Target, a lysozyme from Sphingomonadales (possibly a single domain): MKAIAVIGAGALALTAPFVAQWEGKRNDPYRDIVGVWTVCYGDTRDVKPGQRQTDAQCQDRLYAQIADHAKPVVACVPQLKGKDAQLAASVSLAYNIGTGGFCKSTAAKRFRAGDWKGGCNAFYAWRFAGGKEIRGLANRRRQEMALCRTGL

Starting design, an 87-residue minibinder: MDKEIEKIIYELGKILRSEKLDVRSKQKEALRLLKKNFGKSKYSSFVREVERAVNKRKSHYEFMRHVDKLFKAMGLNFRRMVRSIFR

The predicted pose of the binder on its target:
Amino acid sequence: MKAIAVIGAGALALTAPFVAQWEGKRNDPYRDIVGVWTVCYGDTRDVKPGQRQTDAQCQDRLYAQIADHAKPVVACVPQLKGKDAQLAASVSLAYNIGTGGFCKSTAAKRFRAGDWKGGCNAFYAWRFAGGKEIRGLANRRRQEMALCRTGL
Amino acid sequence: MDKEIEKIIYELGKILRSEKLDVRSKQKEALRLLKKNFGKSKYSSFVREVERAVNKRKSHYEFMRHVDKLFKAMGLNFRRMVRSIFR
């Protein structure tokens, strides 16, 4: 299913550039830090070593990944439909941590209960690794929270 | 997220990105960590698939696919989390 059909044009216009900035783009396939062949915005599907991807191909991969994450996000929090900024921020978080983790999160619970500001603020819990706050995770979470709070 | 799972992801990431260990050693050390922490949990069947991949000397690609499935059962994207942690 195409990304626009799943997430809507408005949310896609927010999600794609936001996720792209955090994931970074590499048109040439590379081995990621755990040794898996990766390309574009962190995509590991159908990666052929030595086969450089065009910008258009990377965008197609990103949109497919956004659709794959948005579908479970909207399924577990139907209240996000039509809330472009909140949906974009939620897909960005799920893209990073996993859709199941998002769906079980305090943020998702609060959104389902209609607590939008509280849900957005709960994103910040996802900033730790190894028992310590990771500066890069905290920075990303703060930007996701700011996006999430748009119009609230 | 469960603080213990958070620590395990971090430690597993360190093992898998090590410059001192060859691929086989990384897989064996990763398996030890996963068995210790999840071998007697509701995720034990996923750990057994990782162990089978190690014992049968599957490619690193197949090994990582099983690791990803284990964390996906927990709702988590292991590779993207590790990438963000060690970026």

The site includes the target's acidic Glu23, a largely hydrophobic stretch from Ile33 to Trp37, a segment from Tyr95 to Lys104, and a loop around Trp126 to Gly131. The binder meets it mainly through helices 1, 4 and 5 and the loop joining the last two, here called the connecting loop. All structures and outcomes are computed predictions, untested by experiment.

Each candidate adds mutations to the current lead, initially the starting design. Residues belong to the binder unless described as the target's.

## Candidate 1

What does p.Phe86Tyr do in helix 5?

Prediction: It underperforms the current lead in silico and is dropped. Either ring rests against target Ile33, so the contacts do not explain the cost of the added hydroxyl.

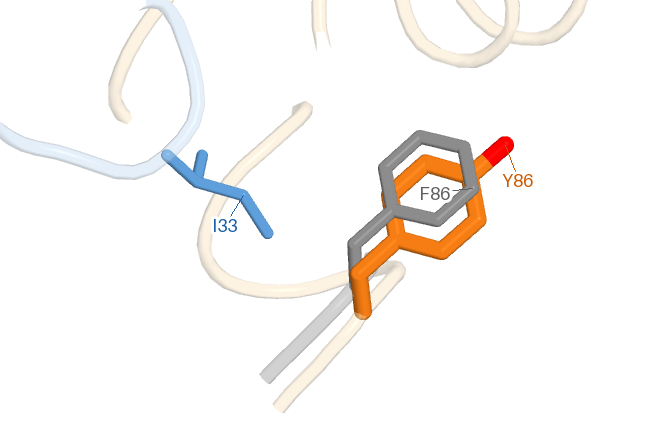
p.Phe86Tyr beside target Ile33, with the old side chain gray, the new one orange and the target blue. Throughout, dashed lines are the polar contacts of just the one model drawn; the text follows the consensus of the predictions, so the two can differ.

## Candidate 2

How do p.Gly75His and p.Leu76Ile in the connecting loop fare with p.Arg80Met in helix 5?

Prediction: They underperform by a wide margin in silico and are discarded. In the lead, Gly75 hydrogen-bonds backbone to backbone with target Gly100 and Gly101, Leu76 lies against target Trp126, and Arg80 forms a salt bridge with target Glu23. The candidate cannot be placed reliably, so its contacts are unknown.

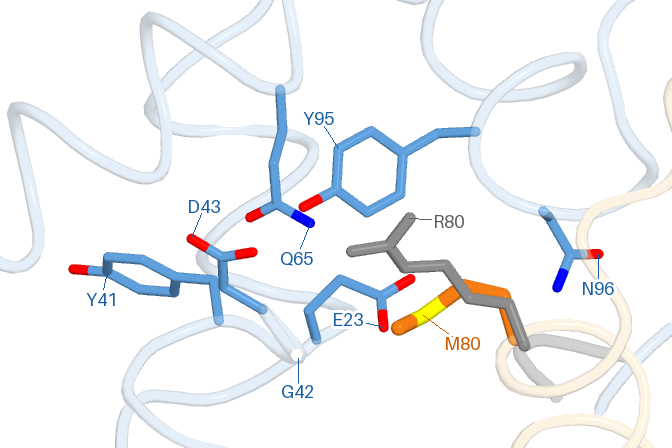
p.Arg80Met with target Glu23, Tyr95 and Asn96.

## Candidate 3

What follows from p.Tyr61His in helix 4, plus p.Phe78His and p.Arg80Glu in helix 5?

Prediction: The candidate greatly underperforms in silico, and the lead stands. Tyr61 and Phe78 only graze the target in the lead, while Arg80 pairs with target Glu23. A glutamate might repel that acid, but no dependable binding arrangement emerges to show it.

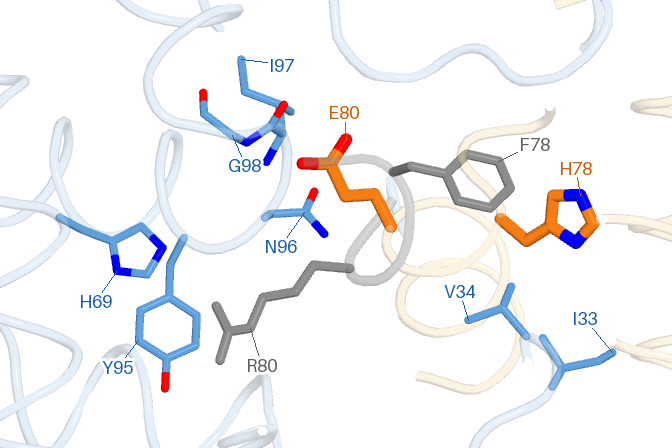
p.Arg80Glu and p.Phe78His with target Val34, Tyr95 and Asn96.

## Candidate 4

How does p.Glu6Ala in helix 1 combine with p.Arg80Met and the C-terminal p.Arg87Lys?

Prediction: In silico, the set underperforms and is not kept. Ala6 loses the hydrogen bond to target Gly131, and Lys87 the one to target Trp22. Met80 still lies against target Tyr95 and Asn96 but has no charge to pair with target Glu23. Any of these polar losses could contribute.

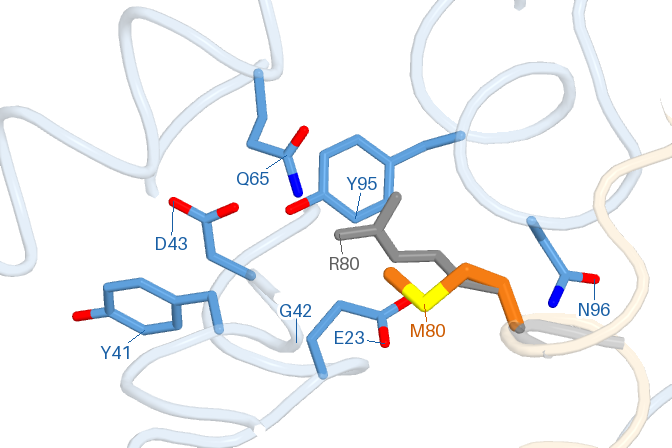
p.Arg80Met among target Glu23, Gly42, Tyr95 and Asn96.

## Candidate 5

What happens with p.Arg80Lys alone?

Prediction: It roughly matches the current lead in silico and is not adopted. Lysine keeps contact with target Gly42, Tyr95 and Asn96 but forms no salt bridge with target Glu23, suggesting that this position can do without that pairing.

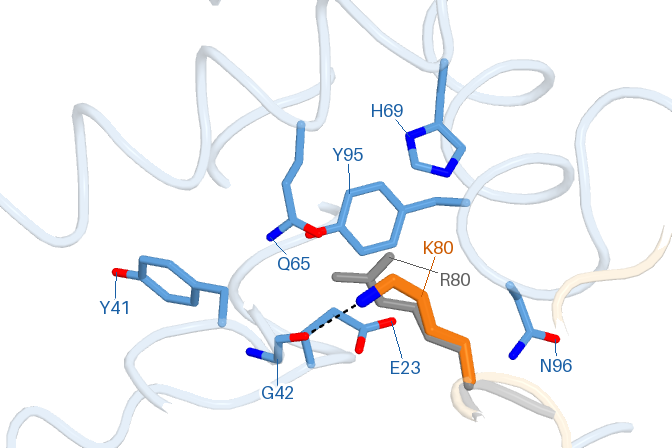
p.Arg80Lys with target Glu23, Gly42 and Asn96.

## Candidate 6

What if p.Arg80Lys comes with its neighbour p.Arg79Tyr and with p.Glu6His?

Prediction: This version underperforms heavily in silico and is dropped. His6 meets target Trp126 in place of target Phe128, Ala129 and Gly131. Tyr79 preserves the packing but loses the hydrogen bond to target Thr44, and Met74 and Leu76 also lose contacts. Since Lys80 alone is tolerated, the other mutations or the combination are probably responsible.

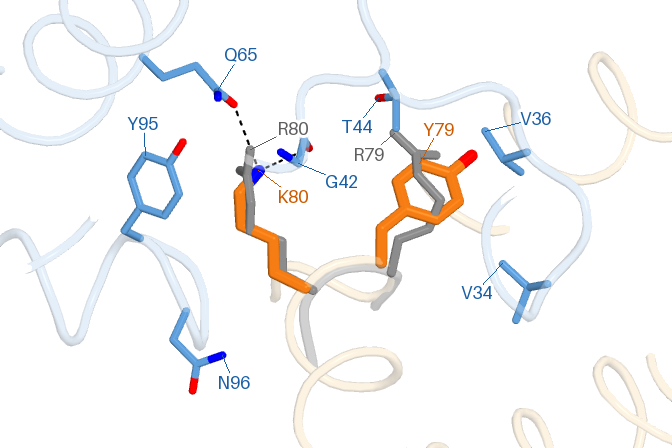
p.Arg80Lys and p.Arg79Tyr with target Val34, Val36, Thr44 and Tyr95.

## Candidate 7

How does p.Tyr61Asn in helix 4 fare?

Prediction: It outperforms in silico and becomes the current lead. Tyrosine only brushes target Val36 and Thr44, whereas asparagine settles against target Val36 and Trp37 and hydrogen-bonds to the latter's backbone. A compact amide seems well suited to this strand's available backbone, even though Phe86 loses its packing against target Ile33.

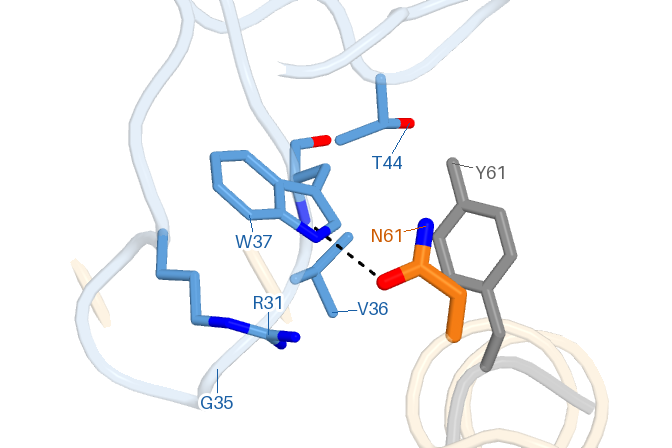
p.Tyr61Asn beside target Val36 and Trp37.

## Candidate 8

What comes of p.Glu6Asp and p.Arg17Thr in helix 1, together with p.Arg80Asn?

Prediction: The trio outperforms in silico and joins Asn61 in the current lead. The shorter Asp6 bonds to the backbone of target Gly130 as well as Gly131, and Thr17 lies against target Ile33, which arginine only skims. Asn80 gives up the salt bridge to target Glu23 and bonds to the backbone of target Tyr95.

Nearby, Asn77 gains hydrogen bonds to target His69 and Tyr95 and packing against target Ile97. Shorter side chains may allow a closer fit, though no single mutation can take the credit.

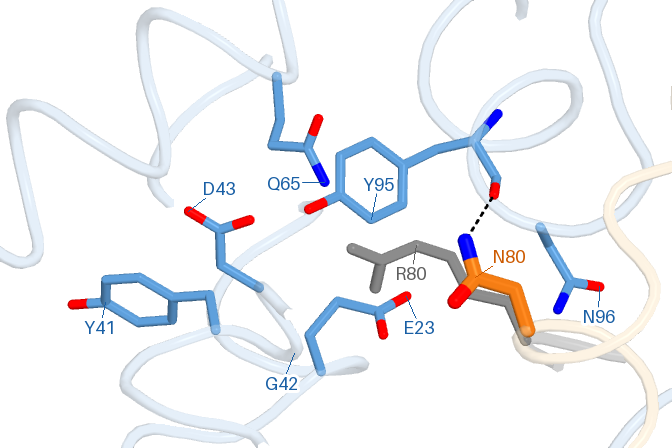
p.Arg80Asn with target Glu23, Tyr95 and Asn96.

## Candidate 9

What is the effect of p.Asp22Ser in a loop, with p.Arg83Lys and p.Ser84Gly in helix 5?

Prediction: Performance in silico is about level, so the lead stays. Position 22 has no lasting target contact either way, and Lys83 preserves the salt bridge to target Glu23. Gly84 loses serine's hydrogen bond to target Asn96 and Asn77 sheds some contacts, with no evident net cost.

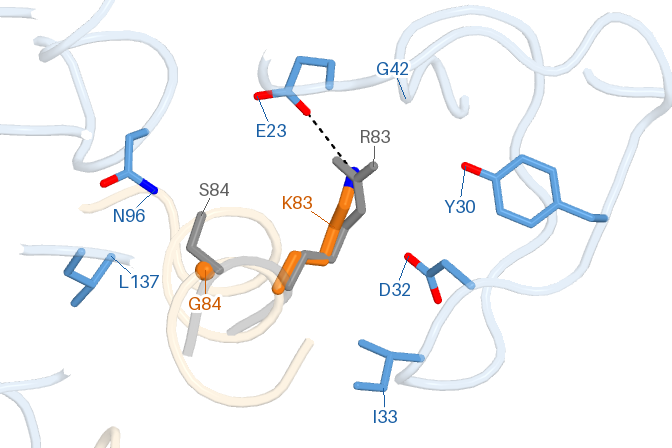
p.Arg83Lys and p.Ser84Gly with target Glu23, Asn96 and Leu137.

## Candidate 10

How does the design respond to p.Leu76Met, p.Met81Asp and p.Arg87Leu, in and around helix 5?

Prediction: It underperforms severely in silico, and none is retained. Met76 loses leucine's packing against target Trp126, Asp81 leaves target Ile97 for target Ala129, and Leu87 picks up target Ile33. Placing a charge where methionine covers a hydrophobic surface is one plausible cost.

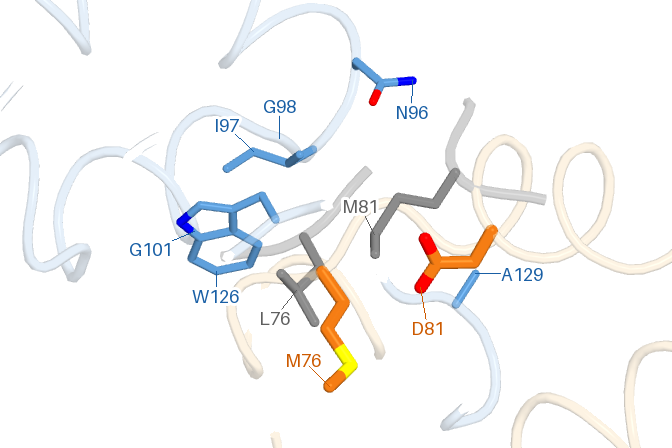
p.Leu76Met and p.Met81Asp with target Ile97, Trp126 and Ala129.

## Candidate 11

What about p.Tyr10His in helix 1, with p.Asn61His and p.Gly75Leu?

Prediction: Together they strongly underperform in silico and are set aside. His10 keeps tyrosine's contacts with target Ala129 and Gly130, but His61 loses the bond to target Trp37. Leu75 shifts its backbone bonding from target Gly100 and Gly101 to target Thr99 and Gly100, perhaps to accommodate its side chain.

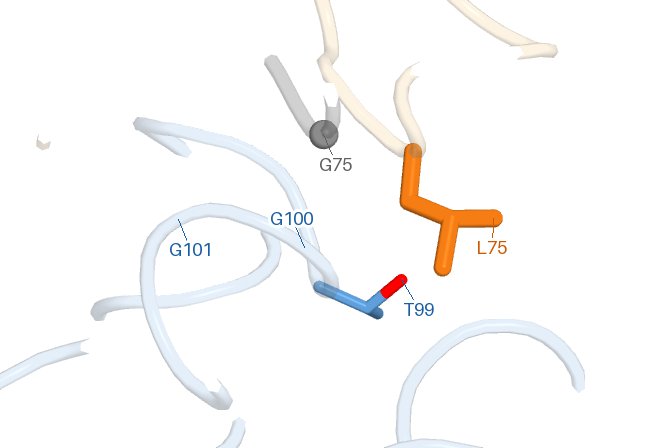
p.Gly75Leu beside target Thr99, Gly100 and Gly101.

## Candidate 12

What does p.Leu16Trp do in helix 1?

Prediction: This single mutation underperforms by a large margin in silico and is dropped. Both residues touch target Val34, but with tryptophan, Thr17 loses its packing against target Ile33, Asn61 its packing against target Val36, and Asn77 its bond to target His69. The bulky ring may wedge the surfaces apart.

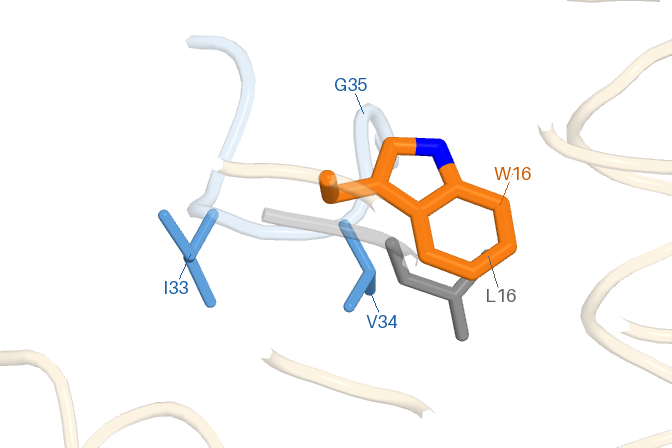
p.Leu16Trp beside target Ile33, Val34 and Gly35.

## Candidate 13

How do p.Tyr10Ser and p.Gly75His fare with p.Met64Ile in helix 4?

Prediction: In silico they greatly underperform, leaving the lead unchanged. There, Tyr10 covers target Ala129 and Gly130, Met64 covers target Val34 and Val36, and Gly75 bonds to the target backbone. The candidate has no trustworthy placement, so the loss cannot be traced to particular contacts.

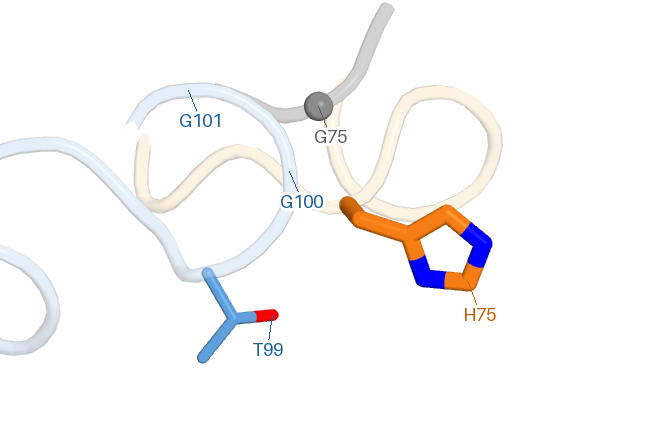
p.Gly75His with target Thr99, Gly100 and Gly101.

## Candidate 14

What follows from p.Ile8Val in helix 1?

Prediction: It runs about even with the current lead in silico and is not carried forward. Neither residue makes steady contact with the target, which probably explains why a slightly smaller side chain matters little.

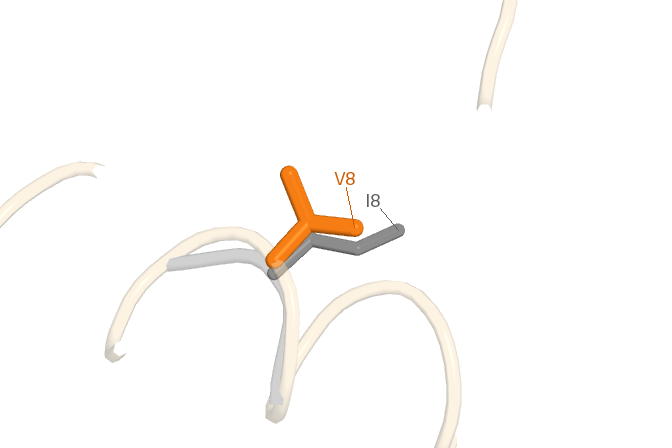
p.Ile8Val, with no target residue near enough to draw.

## Candidate 15

What happens when p.Asp6Ala, p.Gly75Asp and p.Arg87Met are combined?

Prediction: The combination underperforms sharply in silico and is discarded. Asp75 gains a salt bridge to target Lys104, and Met87 reaches target Ile33. However, position 75 loses its backbone bond to target Gly100, and Ala6 loses the bonds to target Gly130 and Gly131. The new contacts apparently cannot compensate.

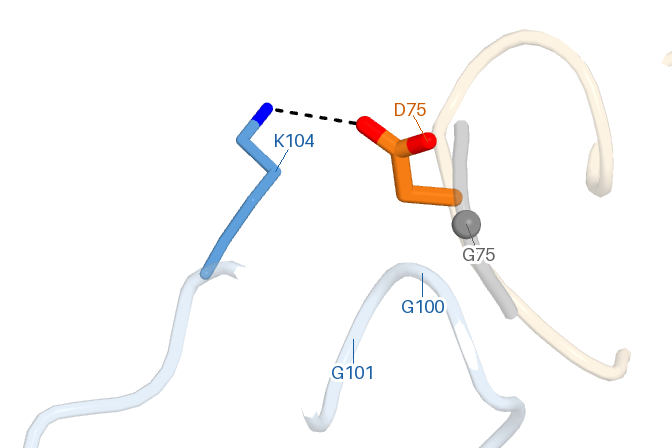
p.Gly75Asp with target Gly100, Gly101 and Lys104.

## Candidate 16

How do p.Gly75His and p.Asn77Thr in the connecting loop work with p.Arg83Leu?

Prediction: The lead stays, as this candidate heavily underperforms it in silico. His75 loses the backbone bond to target Gly100. Thr77 bonds to target Gly98 in place of target His69, Tyr95 and Ile97, and Leu83 trades the salt bridge with target Glu23 for packing against target Asp32 and Ile33. The thinner polar network is a likely cause.

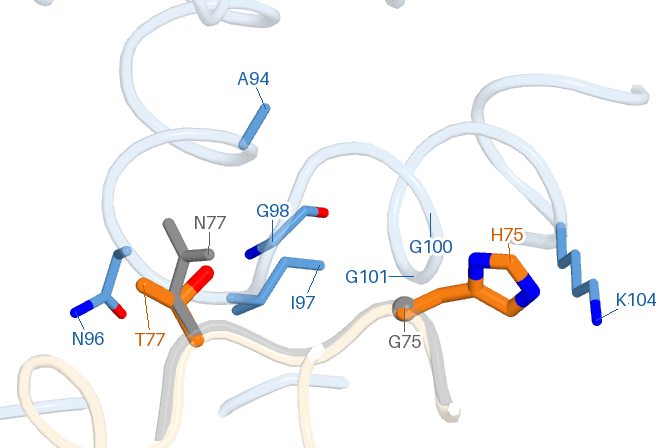
p.Asn77Thr and p.Gly75His with target Ile97, Gly98 and Gly100.

## Candidate 17

What comes of p.Gly75Leu with p.Phe86Leu and p.Arg87Trp at the C-terminus?

Prediction: They underperform severely in silico and are dropped. No reliable complex emerges. In the lead, Phe86 and Arg87 only skim the target, so suspicion falls on the backbone-bonded position 75, though its effect is not isolated.

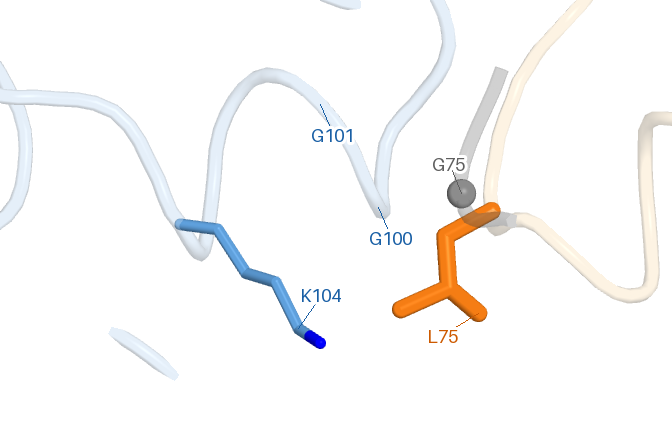
p.Gly75Leu with target Gly100, Gly101 and Lys104.

## Candidate 18

What is the effect of p.Asn61Glu, p.Leu76Phe and p.Met81Tyr?

Prediction: The set underperforms in silico and is not kept. Glu61 retains the bond to target Trp37 and adds a salt bridge to target Arg31. Phe76 stays on target Trp126, and Tyr81 keeps target Ile97 while reaching target Phe128 and Leu137. Yet Asn77 loses its packing against target Ile97 and Arg79 its bond to target Gly42, so the larger residues may disturb the surrounding fit.

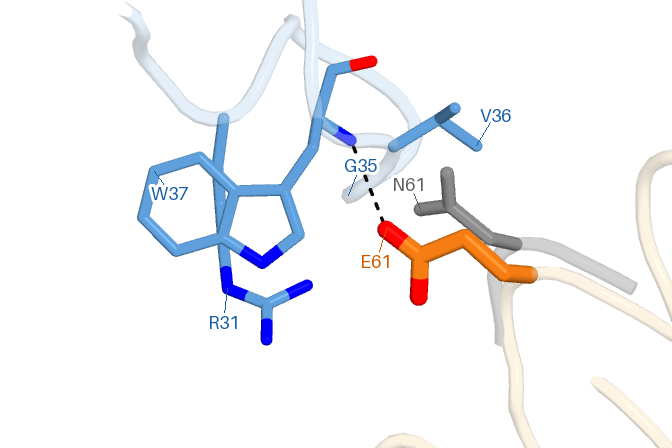
p.Asn61Glu with target Arg31, Val36 and Trp37.

## Candidate 19

How does the design respond to p.Asn77Pro, p.Arg79Phe and p.Ser84Gly?

Prediction: In silico it underperforms, and the lead stands. Proline has neither a backbone NH nor a polar side chain, and the hydrogen bonds of position 77 vanish, along with those of Gly75. Phe79 still covers target Val34 and Val36 but loses arginine's salt bridge to target Asp32, while Gly84 loses the bond to target Asn96. These polar losses plausibly explain the decline.

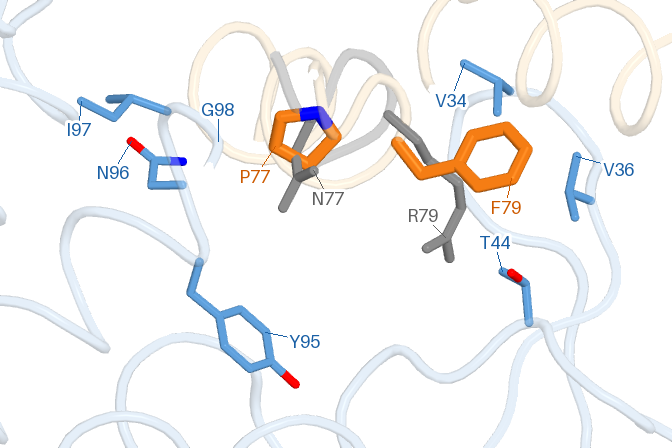
p.Asn77Pro and p.Arg79Phe with target Val34, Val36, Ile97 and Gly98.

## The resulting design

Candidate 8 is the best overall and far outperforms the starting design in silico, with a confidently predicted interface. It carries p.Glu6Asp, p.Arg17Thr, p.Tyr61Asn and p.Arg80Asn.

Final sequence: MDKEIDKIIYELGKILTSEKLDVRSKQKEALRLLKKNFGKSKYSSFVREVERAVNKRKSHNEFMRHVDKLFKAMGLNFRNMVRSIFR

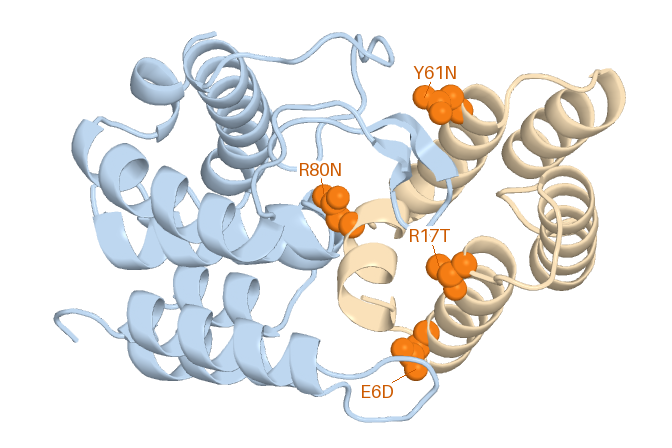
The whole final complex, with the target pale blue, the binder pale orange and side chains that differ from the start as orange spheres.

## What this target wants

The predictions favor compact polar side chains that reach the target's backbone: Asp6 at target Gly130 and Gly131, Asn61 at target Trp37, and Asn77 and Asn80 at target Tyr95. Only the benefit of Asn61 is shown in isolation. They also favor glycine at 75, where the backbones meet. Every candidate replacing it falls far behind, although each carries other mutations too.

Around these bonds, the favored design places Leu16, Thr17 and Met64 on the target's Ile33 to Val36 stretch, Leu76 on target Trp126, Met81 on target Ile97, and Tyr10 on target Ala129. Positive charges at 79 and 83 meet target Asp32 and Glu23, with lysine apparently acceptable at 83, while position 80 needs no charge.

The predictions argue against tryptophan at 16 and tyrosine at 86. Less directly, they disfavor any side chain at 75, acids at 80 or 81, and giving up the hydrogen bonds at 6 or 77. An extra salt bridge or hydrophobic contact appears to be a poor trade when it costs bonds to the target's backbone.